Target, a PASTA domain-containing protein: MKKYYNLLGLHVDEVKQYFDEQNINYTVKSIEGKKDKEKLVVPRVIKISEIGDSVELIITYFSDSLV

Starting design, an 82-residue minibinder: GEELLSALEKELDQLLDAYINLLEEEKDDEKNKEIYNFVKEEYEKNSPKDAAKKVVKYLEEIGSEEYEDFAQFLKQRVKLLQ

Modelled complex:
Amino acid sequence: MKKYYNLLGLHVDEVKQYFDEQNINYTVKSIEGKKDKEKLVVPRVIKISEIGDSVELIITYFSDSLV
Amino acid sequence: GEELLSALEKELDQLLDAYINLLEEEKDDEKNKEIYNFVKEEYEKNSPKDAAKKVVKYLEEIGSEEYEDFAQFLKQRVKLLQ
């Protein structure tokens, strides 16, 4: 079973680039928390699931880092 | 410094908040329902750091293959807070 642990937490564009280079199709789904937060603007991948020959990327939005 | 630690703990809070909703979508299965209830309760009762520690321990103890990635993600972030 393939594990993608090193991609978790990366910006969705970086993860898309990885799968583009592998010639693997993907879909993107957003899931949001219940808290209403004004500064959640950075889409990062939190889960990657294999579905047939493609992958599903689940993202949520994080705040910008202070660093 | 304290600003970096605060930012990391806010990141962990958001990860837990969002992932609880993902777990809620998957709780129709009895095994997943138990995981959802545990994670939600620990998130509500604890700081994000302490909740994440307890969730990692729980997921490793039950040997969840489905949520192994979640456990690894949490573990990486908790490690940065030490």

The site centers on the target's strand residues I31, I46, I58, T60 and F62, bordered by K29, R44, K47 and a loop carrying K34, K35 and K37. The binder's helix 1 lies across this surface, with L15, A18 and L22 on the nonpolar patch and acidic side chains facing the basic rim. Helix 4 covers the target's Y5, L8 and G9. All structures and binding effects described here are computed, and none is measured.

The first variant, E66D, is expected to be a weaker binder than the start. The shorter loop residue gains a backbone hydrogen bond to the target's K47, which it previously only grazed. That lysine also changes salt-bridge partners, from the binder's E26 to D69, so the cause of the decline is unclear.

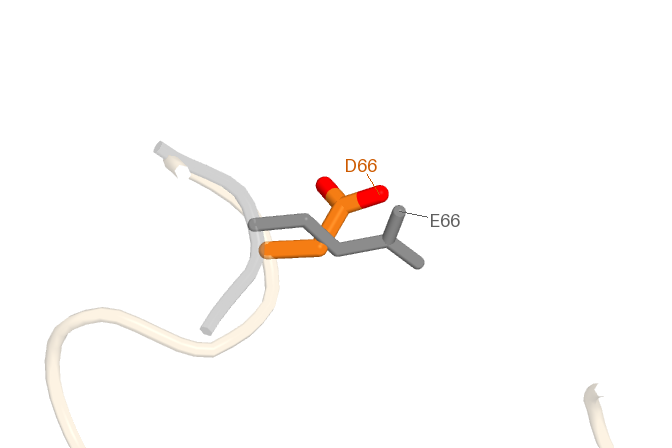
E66D has no target residue near enough to draw; close-ups show old side chains in gray, new ones in orange and target residues in blue. The close-ups each come from a single predicted structure, whose polar contacts are dashed; the text follows the consensus of the predictions, so the two can differ.

With Q14V + N21D + Y67T, predicted binding is reduced. In helix 1, V14 trades hydrogen bonds to the target's K37, T60 and Y61 for nonpolar contact with L40. D21 forms a salt bridge to the target's K34 but gives up I31 and the E32 backbone, and loop residue T67 sits clear of the target. No single edit can be blamed.

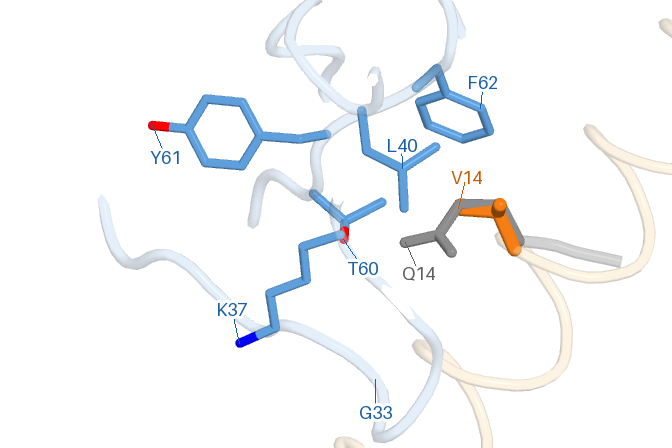
Q14V, with the target's K37, L40, T60, Y61 and F62.

For Q14T alone, predicted affinity increases, and it becomes the running best. Like valine, threonine drops the glutamine's hydrogen bonds and rests against the target's L40 and F62. A compact side chain may fit well here, though a new hydrogen bond from the binder's Y19 to the target's K47 could also contribute. Those glutamine bonds appear dispensable.

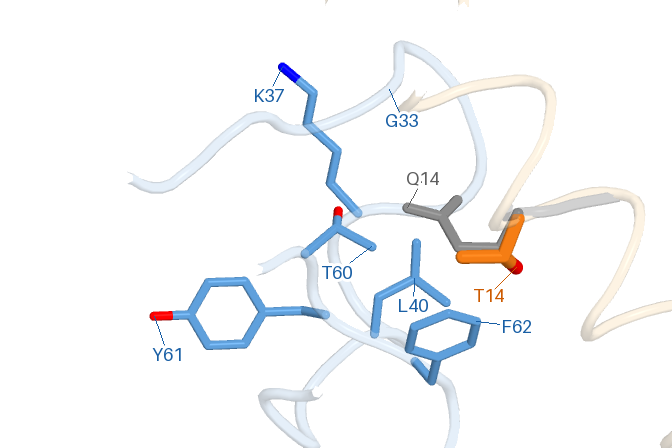
Q14T, with the target's K37, L40, T60, Y61 and F62.

Adding L4A + E65Q + E68M gives a variant predicted to bind more weakly than the running best. Binder position 4 is off the interface either way, and loop residue Q65 moves closer to the target's K3. In helix 4, M68 loses the glutamate's salt bridge to K3 and all contact with the target's Y5, a plausible cost that is not isolated here.

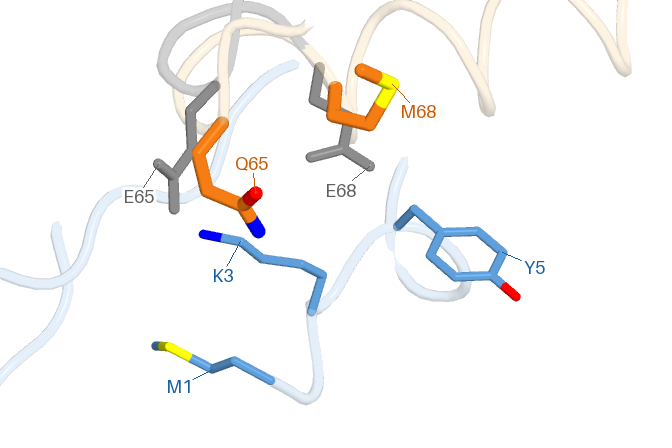
E68M and E65Q, with the target's M1, K3 and Y5.

L22Y scores far below the running best in predicted binding. The tyrosine meets the same target residues as the leucine, I31 and I58, but the binder's Y19 loses its hydrogen bond to K47 and E25 its salt bridge to K29. The ring may be too bulky, displacing its neighbors in helix 1.

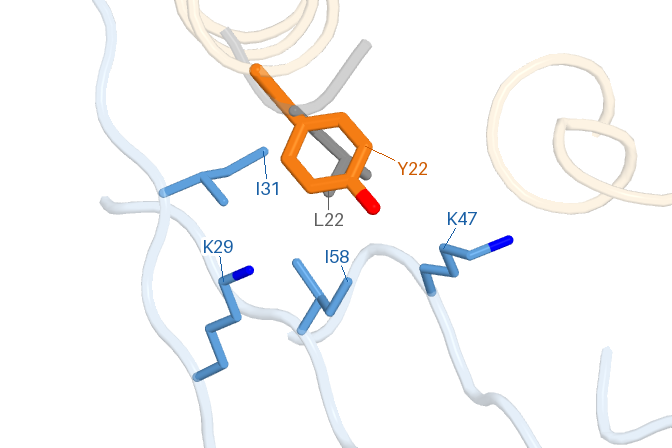
L22Y, with the target's K29, I31, K47 and I58.

Predicted affinity decreases with E11I + L15M + D69L. In helix 1, I11 keeps the target's F62 but cannot pair with R44, while M15 retains the leucine's partners, I46 and F62. In helix 4, L69 exchanges a salt bridge to the target's K47 for wider contact with M1, Y4, Y5 and L8. The added nonpolar contact may not repay the lost charge pairs.

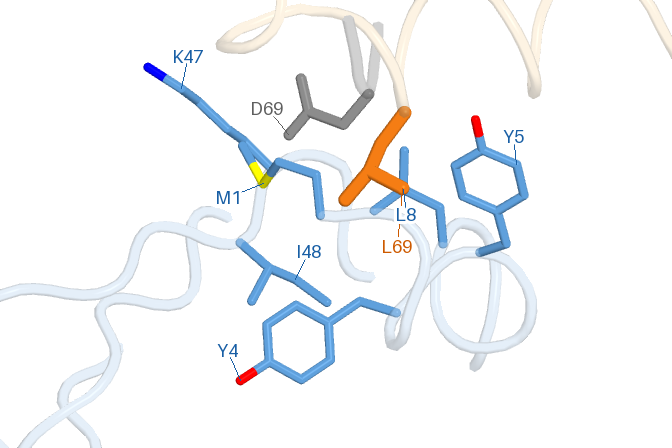
D69L, with the target's M1, Y4, Y5, L8, K47 and I48.

G1S + T14Q + F73Y is expected to be a stronger binder and becomes the running best. S1 stays off the interface. The restored Q14 keeps the threonine's contacts with the target's L40 and F62 and now hydrogen bonds to S63. Y73, in helix 4, covers the target's L8, G9 and I46 just as phenylalanine does. A salt bridge also forms from the binder's D13 to the target's K37. Since the start also has Q14, the advantage over it rests on G1S, F73Y or both.

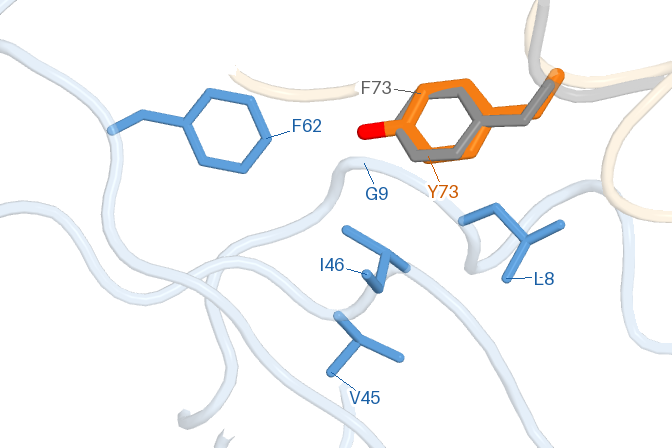
F73Y, with the target's L8, G9, V45, I46 and F62.

On this background, L22Y is predicted to bind much more weakly. The ring keeps the target's I31 and I58 but loses K47, and further along the helix, Q14 parts from the target's F62. Large losses on both backgrounds suggest that this spot suits leucine's smaller, branched shape.

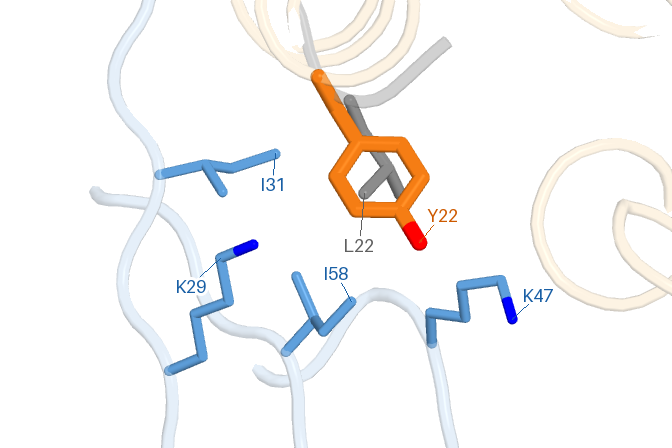
L22Y, with the target's K29, I31, K47 and I58.

With E26A + Y43K + E66Q, predicted binding is sharply reduced. The complex cannot be modelled reliably, so the new contacts are unknown. The edits remove acids lying near the target's K47 and put a lysine where helix 2's tyrosine meets the target's K35. Less favorable electrostatics against this basic surface is a reasonable guess.

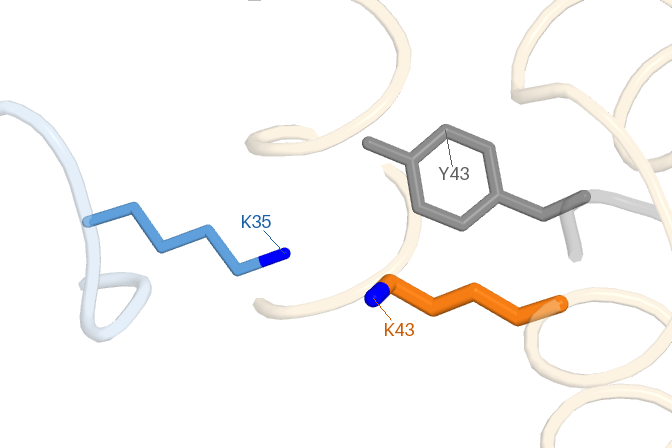
Y43K, with the target's K35.

A7L leaves predicted binding essentially unchanged, and alanine stays. The leucine, early in helix 1, settles against the target's S65, which alanine only brushes. A small polar residue at the edge of the site probably offers it little to bury.

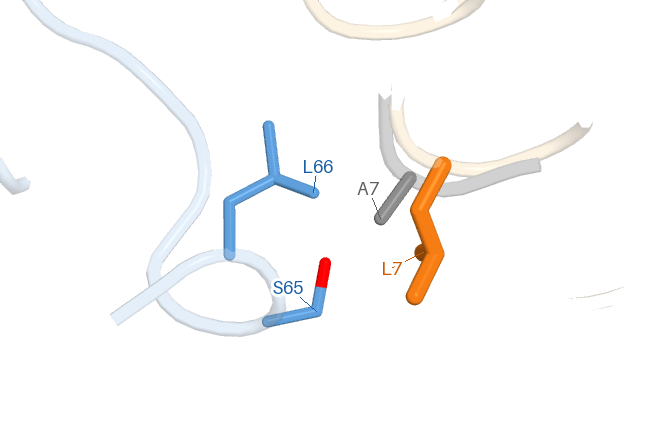
A7L, with the target's S65 and L66.

E25F is expected to be a much weaker binder. Late in helix 1, the glutamate both leans on the target's I31 and pairs with K29, whereas phenylalanine keeps only I31. The binder also loses its links from D13 to K37 and from Q14 to S63, hinting that the charge pair helps seat the whole helix.

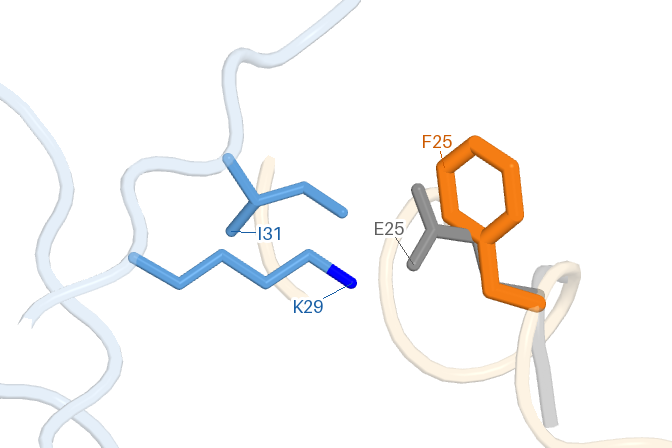
E25F, with the target's K29 and I31.

Predicted affinity decreases steeply for D17W + E25F + Y73W. In helix 1, W17 still touches the target's K35 but lacks the aspartate's hydrogen bonds to the K34 and K35 backbone. F25 lies against the target's K29 without a salt bridge, and W73 keeps the tyrosine's partners. Since E25F is costly alone, the tryptophans cannot be judged separately.

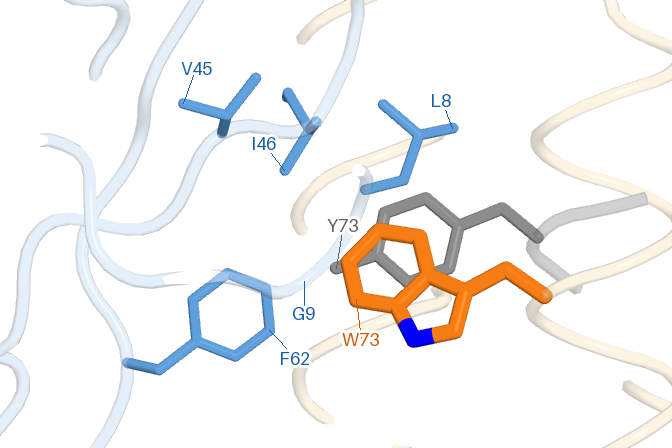
Y73W, with the target's L8, G9, V45, I46 and F62.

E11W + N21D + E25F likewise scores far below the running best in predicted binding. W11 and F25 lie against the target's R44 and K29, respectively, but cannot form the glutamates' salt bridges. D21 only skims the target's I31–K34 stretch, losing the hydrogen bond to the E32 backbone. Asparagine's amide can donate such a bond, and a carboxylate cannot. E25F may again account for much of the drop.

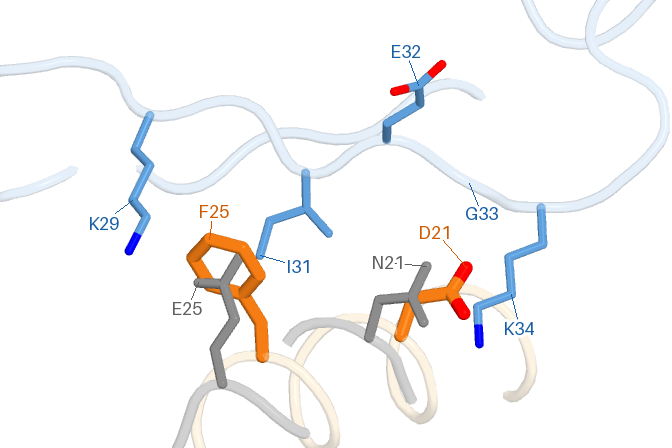
N21D and E25F, with the target's K29, I31, E32, G33 and K34.

The variant Y19F is predicted to bind far more weakly. Removing only a hydroxyl costs this helix 1 residue its contact with the target's I46, and the binder's D13 and Q14 lose their links to K37 and S63. The hydroxyl may help position the ring, but it has no hydrogen bond to the target in the running best, so the contacts do not explain the size of the effect.

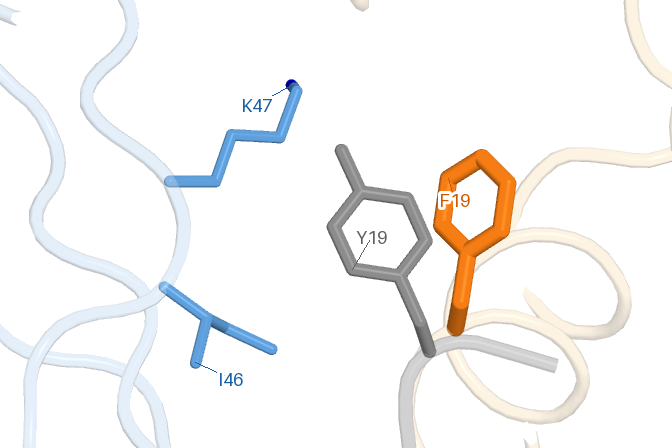
Y19F, with the target's I46 and K47.

For K10Y + L22F + D69L, predicted binding is greatly reduced, and the binder shifts on the target. In helix 1, Y10 replaces a salt bridge to the target's E38 with contacts to D36 and L40, while F22 keeps I31 but loses K47 and I58. L69 adds the target's M1 and K47 to its contact with Y5. The result fits poor tolerance of rings at position 22, without isolating it.

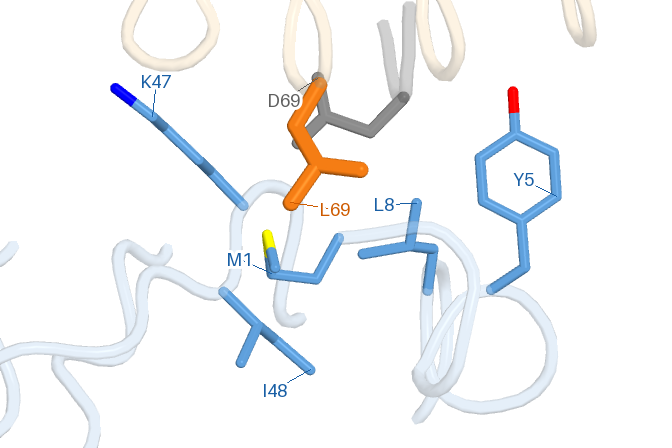
D69L, with the target's M1, Y5, L8, K47 and I48.

E68Y scores about level with the running best in predicted binding and is not carried forward. The new ring stays against the target's Y5 but lacks the glutamate's hydrogen bond to it. That bond seems replaceable, perhaps because aromatic contact or a new salt bridge from the binder's E66 to the target's K47 compensates.

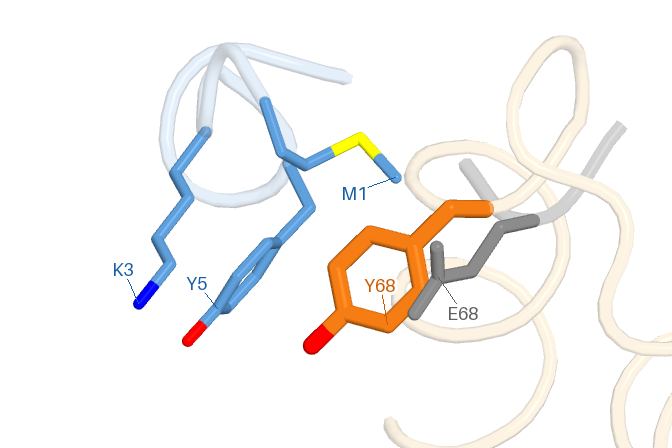
E68Y, with the target's M1, K3 and Y5.

N21D + E68K + D69Q is expected to be a far weaker binder. No dependable placement emerges, so only the old contacts are known: N21 holds the target's I31–K34 stretch, and E68 and D69 meet Y5. Losing the amide at 21 or bringing a lysine near the target's K3 could each contribute.

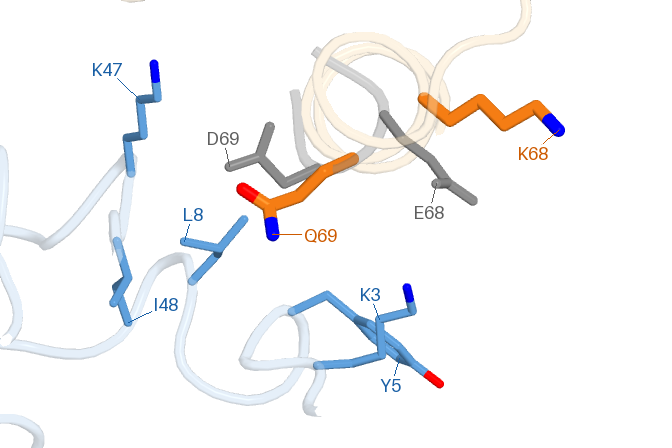
D69Q and E68K, with the target's K3, Y5, L8, K47 and I48.

Tried on the current background, E66D leaves predicted affinity about the same, and glutamate stays. Either acid makes only glancing contact with the target's K47. The penalty seen on the starting design therefore seems to depend on context.

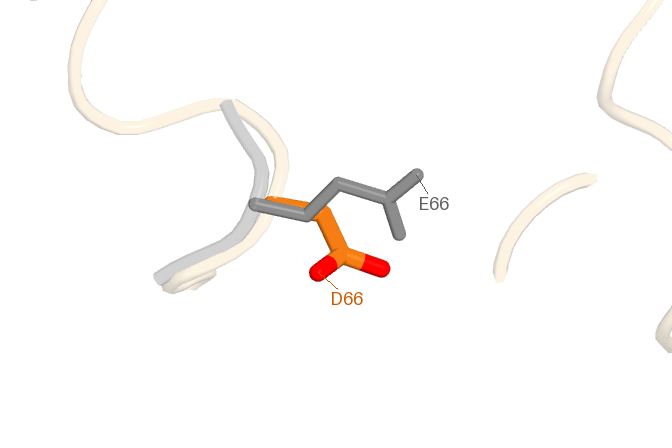
E66D, with no target residue near enough to draw.

With L22Y + E25Q + E26N, predicted affinity decreases sharply. Y22 again keeps the target's I31 and I58 and loses K47. Q25 gives up the target's K29 and I31, and N26 loses a faint contact with K47. L22Y alone causes a large drop, so the cost of neutralizing the acids remains uncertain.

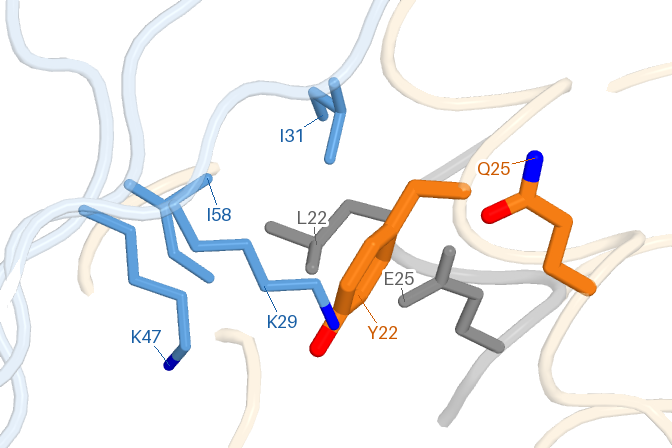
L22Y and E25Q, with the target's K29, I31, K47 and I58.

The best design overall comes from G1S + T14Q + F73Y and differs from the start only by G1S + F73Y. It is predicted to bind much more tightly than the start, with a confidently modelled interface.

Final design: SEELLSALEKELDQLLDAYINLLEEEKDDEKNKEIYNFVKEEYEKNSPKDAAKKVVKYLEEIGSEEYEDFAQYLKQRVKLLQ

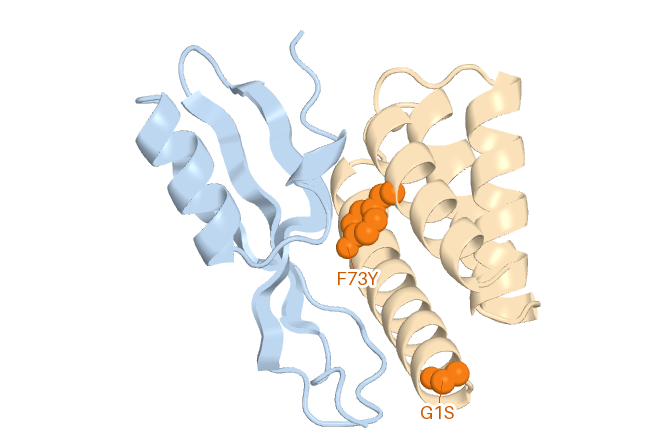
The final complex, with the target in pale blue, the binder in pale orange and side chains that differ from the start as orange spheres.

The predictions favor a helix 1 with compact nonpolar residues at its center: L15 against the target's I46 and F62, A18 against T60, and L22 against I31, K47 and I58. Beside them, the binder's Y19 needs its hydroxyl, and position 14 can meet the target's L40 and F62 with glutamine or threonine. In helix 4, an aromatic at 73, tyrosine in the best design, covers the target's L8, G9 and I46, while position 68 meets Y5 about equally well as glutamate or tyrosine.

Around this core, the predictions favor charges that complement the target: binder E25 with K29, E11 with R44, D13 with K37, E24 with K34 and K10 with E38. Of these, only E25 is changed in isolation. The binder's D17 and N21 supply short polar side chains that hydrogen bond to the backbone of the target's E32–K35 loop. The clearest things to avoid are an aromatic at 22 and phenylalanine at 19 or 25. Combined edits also argue, less firmly, against aspartate at 21 and against stripping acids or adding lysines opposite the target's basic rim.